User: Helices and a loop of the bacterial cell division protein ZapA, from Alphaproteobacteria, put greasy side chains beside charges of both signs. How can a nanobody cover the former while satisfying the latter?

Target: MAEVKIMVGGRQYAVHCRDGEEARLHQLAGMMSDRVNQVKTGSPGLTEVRQLLFAGLLLADTLSDKALEAPAPAAPAEPAAPPPPVDDPDTLAALAKLAERIEALGDSLAAQLSNA

Starting nanobody: EVQLVESGGGLVQPGGSLTLSCAASGFTLSRSAMAWYRQAPGKKRELVAGISSRGRTRYMDSVKGRFTISRDNAKNSVYLQMNSLRAEDTAVYYCAKILGLYIDDEELINWGQGTLVTVSS

Here is the predicted structure of the unmutated complex.
Amino acid sequence: MAEVKIMVGGRQYAVHCRDGEEARLHQLAGMMSDRVNQVKTGSPGLTEVRQLLFAGLLLADTLSDKALEAPAPAAPAEPAAPPPPVDDPDTLAALAKLAERIEALGDSLAAQLSNA
Amino acid sequence: EVQLVESGGGLVQPGGSLTLSCAASGFTLSRSAMAWYRQAPGKKRELVAGISSRGRTRYMDSVKGRFTISRDNAKNSVYLQMNSLRAEDTAVYYCAKILGLYIDDEELINWGQGTLVTVSS
């Protein structure tokens, strides 16, 4: 509904925002702004587009690291009773890696944002 | 402004050791990835070793096992321990602030002045 002016890296951007979501949008803008400021430190000649790109890469790198370090502790239904280990190890490893990557990308992002 | 000041370079015989130091200021070292690059005469500058803000390290193949990058955030310093030096390691060594271990975009790299390492029999 409303247009909100957010501040990222010293620049103002307009974003249309649902009523009641303004505080969250400013919080997210602050996270982006912190990374833009890191990118700008020592690199004053970057264009706006590249500043935002590299800030996004910093955020993505953080999410990737957290996905590797923070398995989804609440997502497993139980303290892992060891899964039944009856299958071929190569097949189990491949399936586990695929499932881990998919869940880690989705669930870790949610956990990162909620800071469980 | 980012400032990186290298020290510890010099002349050393093959098989010898040196420790390079990099004093960093003008940014938050604990949140930054850092690297050592080197440039031999007539060659392009190449990554030698990198260390992420969380301490993950990466080395070029020819120095792996011989060189160790480390950081001391409390002293705003980064180090390169170079052991088993060879003539091919002769170069100007540069401390660098980098965005990440896998991002080699030069517009994002802040360089020190460099310190010369000469390995000569």
């Amino acid at each position: 509904m409303a247009e909100v002016k957010i501040m990222v890296g010293g620049r103002q951007y307009a974003v249309h925002c649902r009523d009641g979501e303004e505080a969250r949008l400013h919080q997210l803008a602050g996270m982006m702004s912190d990374r833009v400021n890191q990118v700008k430190t020592g690199s004053p000649g970057l264009t706006e587009v590249r500043q935002l790109l590299f800030a996004g890469l910093l955020l993505a790198d953080t999410l990737s690291d957290k996905a590797l370090e923070a398995p989804a502790p609440a997502a497993p239904a139980e303290p892992a009773a060891p899964p039944p280990p009856v299958d071929d190890p190569d097949t189990l490893a491949a399936l586990a890696k695929l499932a881990e990557r998919i869940e880690a990308l989705g669930d870790s992002l949610a956990a990162q944002l909620s800071n469980a | 402004e980012v400032q990186l000041v290298e020290s510890g370079g010099g002349l050393v015989q093959p098989g010898g050791s040196l420790t390079l130091s990099c004093a960093a200021s003008g940014f938050t070292l604990s949140r930054s990835a850092m690297a050592w690059y080197r440039q031999a005469p007539g060659k392009k500058r190449e990554l030698v070793a990198g260390i992420s803000s969380r301490g993950r390290t990466r080395y070029m193949d020819s120095v792996k096992g011989r060189f160790t990058i480390s950081r001391d955030n409390a002293k705003n310093s980064v180090y390169l321990q170079m052991n088993s030096l060879r003539a091919e390691d002769t170069a100007v060594y540069y401390c660098a602030k980098i965005l990440g271990l896998y991002i080699d975009d030069e517009e994002l790299i802040n360089w020190g002045q460099g310190t010369l390492v000469t390995v000569s029999s």

Model: We can compare variants, each against the best so far, called the parent sequence. All structures and outcomes here are computed, not measured. Edits are always in the nanobody, which is numbered sequentially rather than by an antibody scheme.

User: Would N110->H tighten or loosen the grip on the target?

Model: Loosen it, as predicted here. In CDR3, N110 rests against target G42 and hydrogen-bonds to its backbone. Histidine yields no reliable pose; its ring may fit that loop poorly.

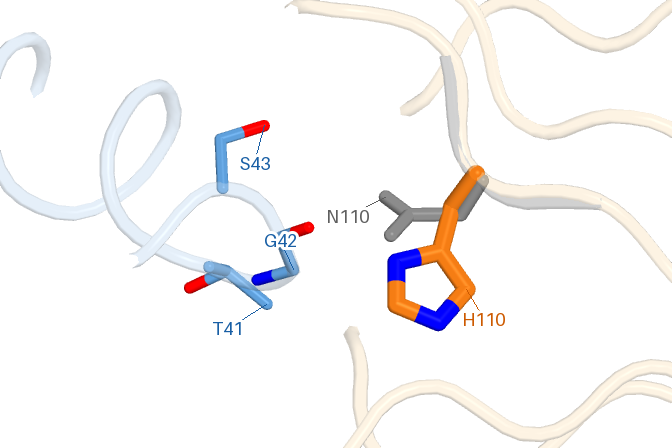
N110->H on the parent's pose, with the old side chain gray, the new one orange and target T41, G42 and S43 blue. Each close-up shows one of several predicted models, with close polar atoms joined by dashes; the text counts only contacts that most of the models share.

User: Could E107->I weaken the interaction?

Model: Yes, the predicted loss is large. E107, in CDR3, forms a salt bridge with target R50, lies against target L46 and makes a backbone hydrogen bond with target S43. The variant's placement is uncertain, but isoleucine cannot pair with a charge, which probably contributes.

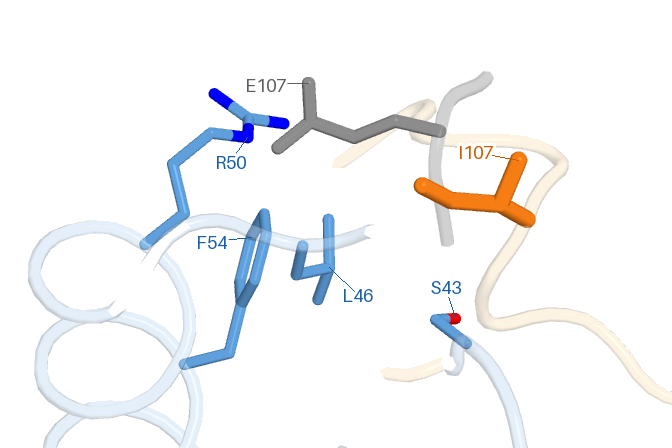
E107->I beside target S43, L46, R50 and F54.

User: Describe the predicted binding consequence of D105->K.

Model: Decline. It is a steep one, with no dependable pose. D105 in CDR3 also pairs with target R50, so lysine presumably turns attraction into repulsion.

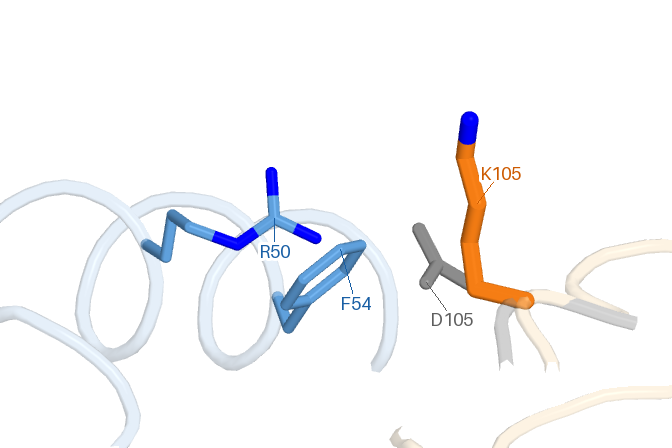
D105->K near target R50 and F54.

User: Is binding better after R31->Y, or not?

Model: Not. It's predicted to be far worse. R31 in CDR1 bridges to target D34 and leans on target Q38, despite the positive target R35 nearby. Tyrosine leaves the pose unresolved, plausibly because the salt bridge is gone.

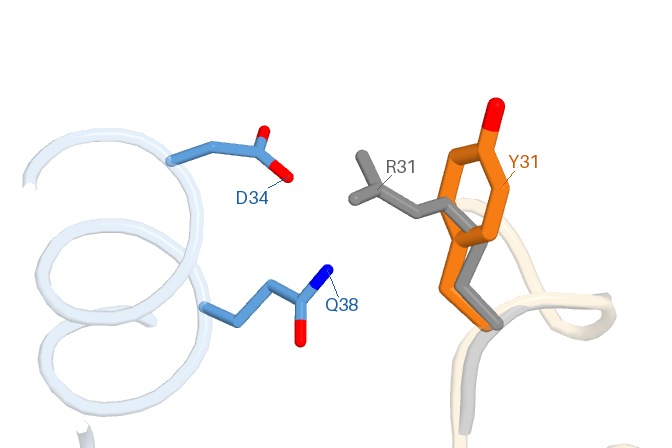
R31->Y on the parent's pose, with target D34 and Q38.

User: Would L108->V tighten or loosen the grip?

Model: Loosen it greatly, in the model. L108 in CDR3 nestles against target L46 and F54. Valine gives no trustworthy pose; although hydrophobic, it may be too short to reach them.

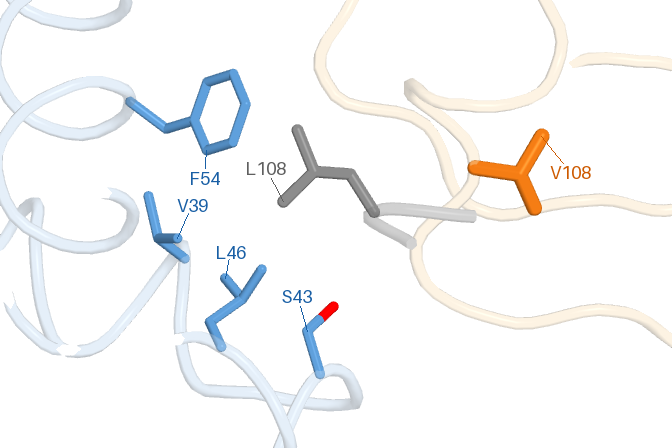
L108->V on the parent's pose, near target L46 and F54.

User: Could L99->G weaken the interaction?

Model: Yes, it is expected to weaken it sharply. L99 in CDR3 covers target F54 and L58. Glycine removes that cover and adds flexibility, either of which could explain the uncertain pose. The start remains the parent sequence.

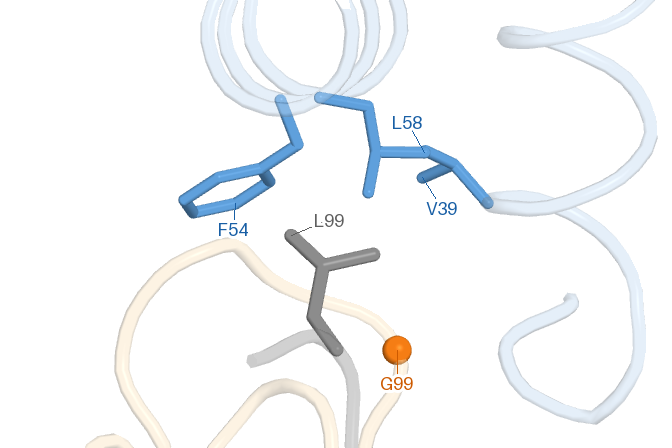
L99->G on the parent's pose, with target V39, F54 and L58.

User: What is predicted for S32->Y?

Model: Improvement. S32 in CDR1 has no lasting contact, whereas tyrosine lies against target Q38 and hydrogen-bonds to its backbone. The nanobody's R31 also gains hydrogen bonds to that glutamine, suggesting that the ring helps seat CDR1. Y32 joins the parent sequence.

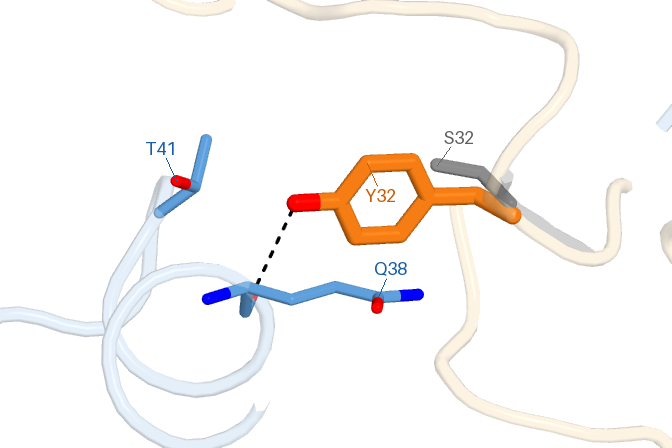
S32->Y near target Q38 and T41, with the old binder laid onto the new pose.

User: Is binding better after R54->K, or not?

Model: Not better; predicted binding is about unchanged, so arginine stays. R54 in CDR2 forms salt bridges with target D61 and D65, while lysine only grazes the latter. Keeping a positive charge near those acids may suffice.

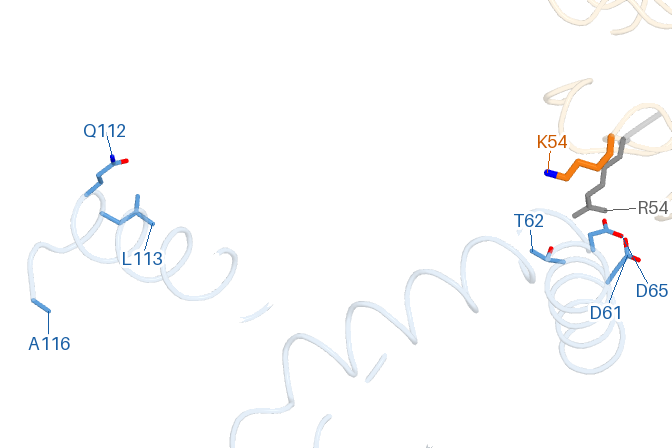
R54->K beside target D61, T62 and D65.

User: Would R54->S tighten or loosen the grip?

Model: Loosen it severely, the prediction says. Serine lacks the reach and charge to pair with target D61 and D65, and no clear pose emerges. Together with lysine's result, this suggests that a long, positive side chain matters more than exact bridges.

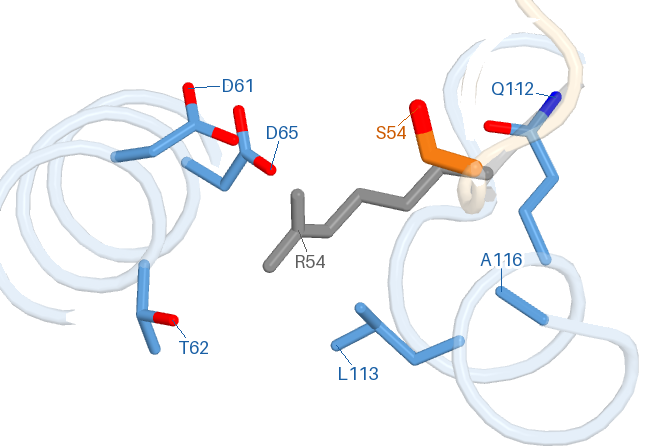
R54->S on the parent's pose, with target D61, T62 and D65.

User: Could R31->F weaken the interaction?

Model: Yes, computed binding falls a long way. R31 now hydrogen-bonds to target Q38 as well as pairing with target D34. The variant cannot be placed reliably. Like tyrosine, phenylalanine probably cannot make up for the lost charge.

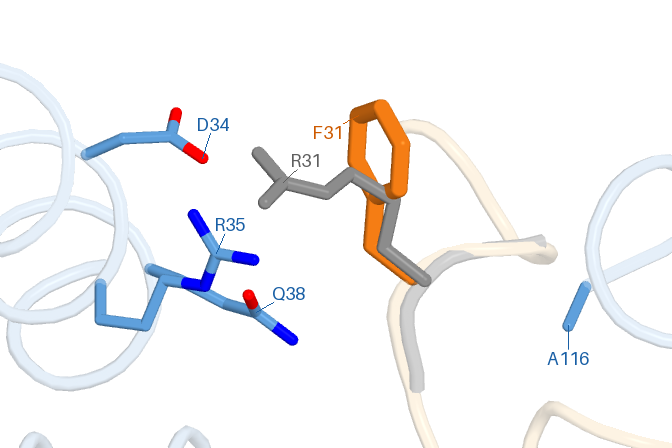
R31->F on the parent's pose, near target D34, R35 and Q38.

User: Give a verdict on the predicted effect of S53->D.

Model: Improvement. The contacts don't explain it: S53 in CDR2 has no steady partner, and aspartate merely sits near the like-charged target D61. D53 is carried forward.

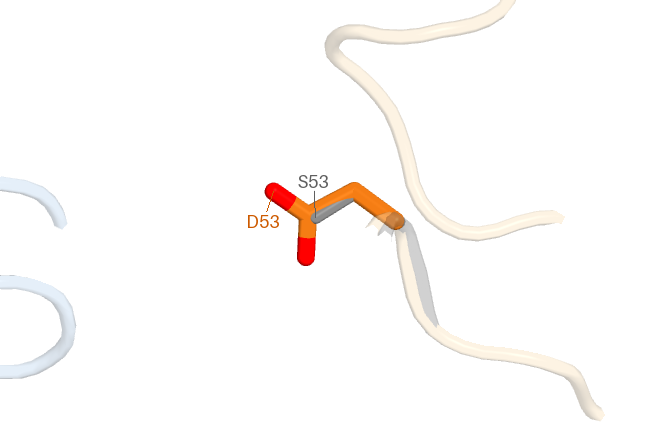
S53->D with the old binder laid onto the new pose and no target residue close enough to draw.

User: Is binding better after I98->L with G100->L, or not?

Model: Better, yes, by prediction, and both CDR3 edits are kept. Neither residue at position 98 steadily touches ZapA. Unlike glycine, L100 settles against target L57, L58 and D61, and the nanobody's Y102 gains a hydrogen bond to that aspartate. Added hydrophobic burial is a plausible cause, but this step doesn't isolate either edit.

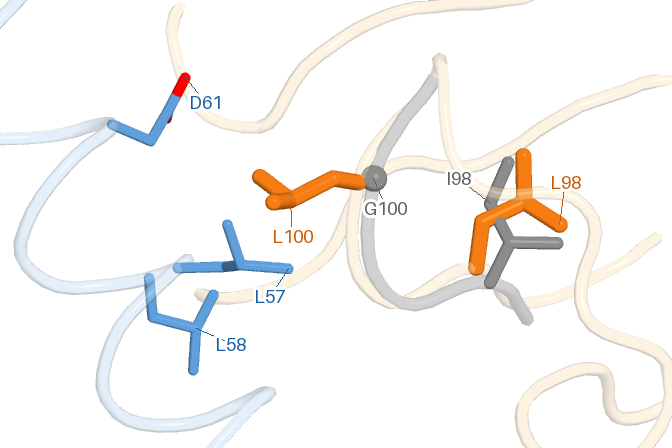
I98->L and G100->L with target L57, L58 and D61.

User: Would L99->Y tighten or loosen the grip?

Model: Loosen it considerably, in the model. Leucine now touches target V39, F54 and L58. Tyrosine reaches toward the target loop and hydrogen-bonds to target V39 and S43, but loses target F54. The new polar contacts apparently don't repay the loss of leucine's hydrophobic fit.

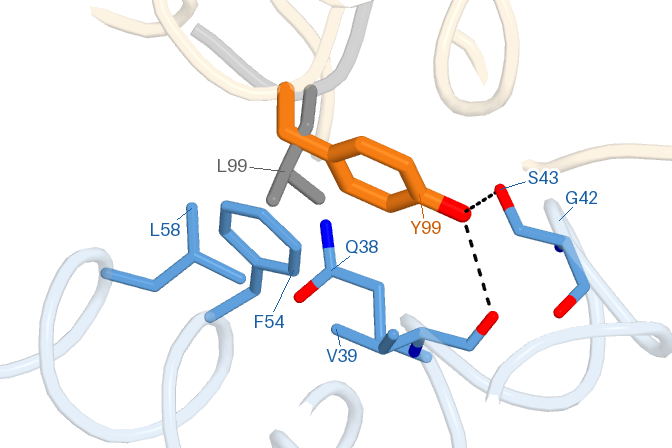
L99->Y among target V39, S43, F54 and L58.

User: Could E107->D with L108->G weaken the interaction?

Model: Yes, a large drop is predicted. D107 keeps the contacts with target L46 and R50 but loses the backbone hydrogen bond with target S43. G108 gives up target L46 and F54, only brushing target S43. New packing by the nanobody's V2 and D105 doesn't compensate. The valine result makes losing L108 a suspect, though either edit may contribute.

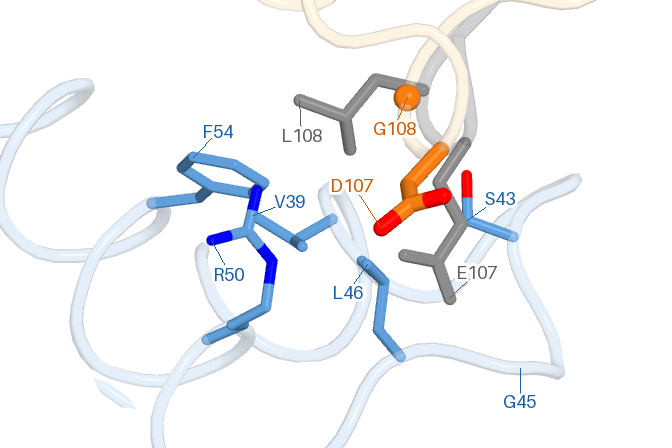
E107->D and L108->G near target S43, L46, R50 and F54.

User: What binding change is predicted for D105->S?

Model: None. Serine loses the salt bridge and only skims target R50 and F54, yet fares about the same. The bridge seems dispensable in this parent sequence, which points to repulsion as lysine's problem. D105 stays.

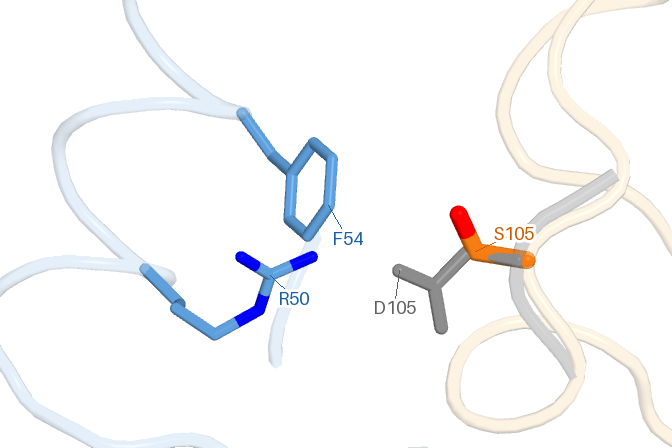
D105->S beside target R50 and F54.

User: Is binding better after D105->K with N110->Q, or not?

Model: Not. It's computed to be worse. K105 loses the bridge to target R50 and scarcely touches it. Q110 preserves the contacts with target G42 and adds a hydrogen bond to target S43, while framework V2 meets target T41. Lysine is the likelier cause given its earlier result, but glutamine's own effect is unknown.

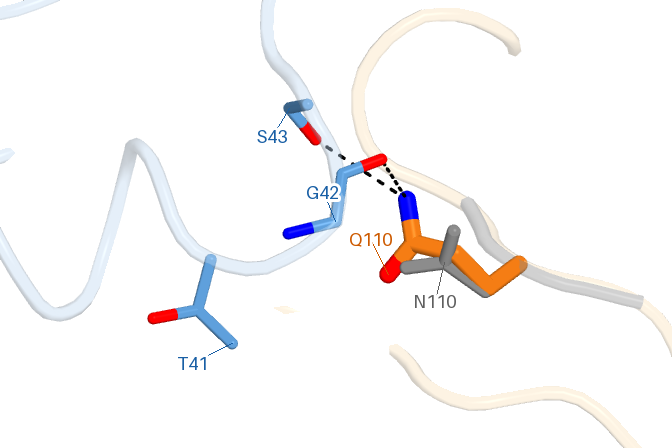
N110->Q near target T41, G42 and S43, with the old binder laid onto the new pose.

User: Would R56->L tighten or loosen the grip?

Model: Neither, likely; the predictions are similar, so R56 stays. This CDR2 arginine pairs with target D65, whereas leucine finds no stable partner, and the nanobody's V2 gains contact with target T41. The nanobody's R54 may already serve that acidic patch well enough.

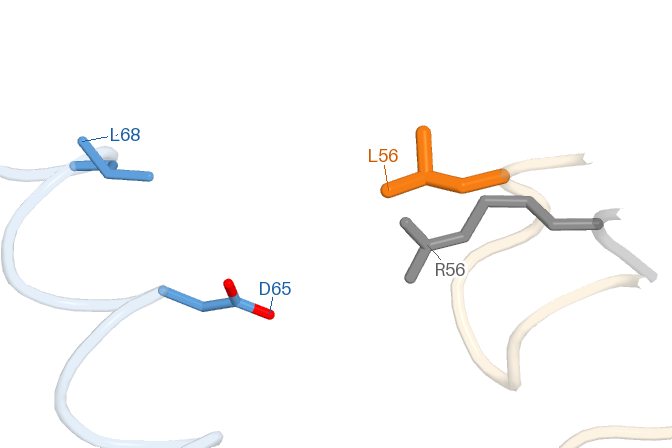
R56->L beside target D65 and L68.

User: Which design ranks highest overall?

Model: The one carrying S32->Y, S53->D, I98->L and G100->L. It is predicted to bind far better than the start, with a confidently modelled interface.

Its sequence: EVQLVESGGGLVQPGGSLTLSCAASGFTLSRYAMAWYRQAPGKKRELVAGISDRGRTRYMDSVKGRFTISRDNAKNSVYLQMNSLRAEDTAVYYCAKLLLLYIDDEELINWGQGTLVTVSS

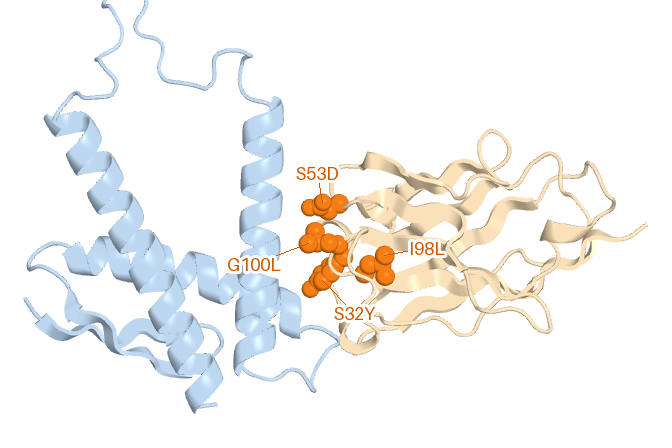
The whole final complex, with ZapA pale blue, the nanobody pale orange and side chains that differ from the start as orange spheres.

User: What does this target want from a binder?

Model: The predictions favor CDR3 leucines over the hydrophobic patch: L99 on target V39, F54 and L58, and L108 on target L46 and F54. L100 extends that cover to target L57, though its benefit is seen only alongside L98.

Around the patch, they favor complementary charges: R31 facing target D34, arginine or lysine at 54 near target D61 and D65, and E107 facing target R50. Y32 and N110 supply hydrogen bonds to ZapA's backbone, and D53 is favored for unclear reasons. The salt bridges from R56 and D105 each look optional.

They argue against shrinking 99 or 108, and against aromatics at 31, serine at 54, tyrosine at 99, lysine at 105, isoleucine at 107 and histidine at 110.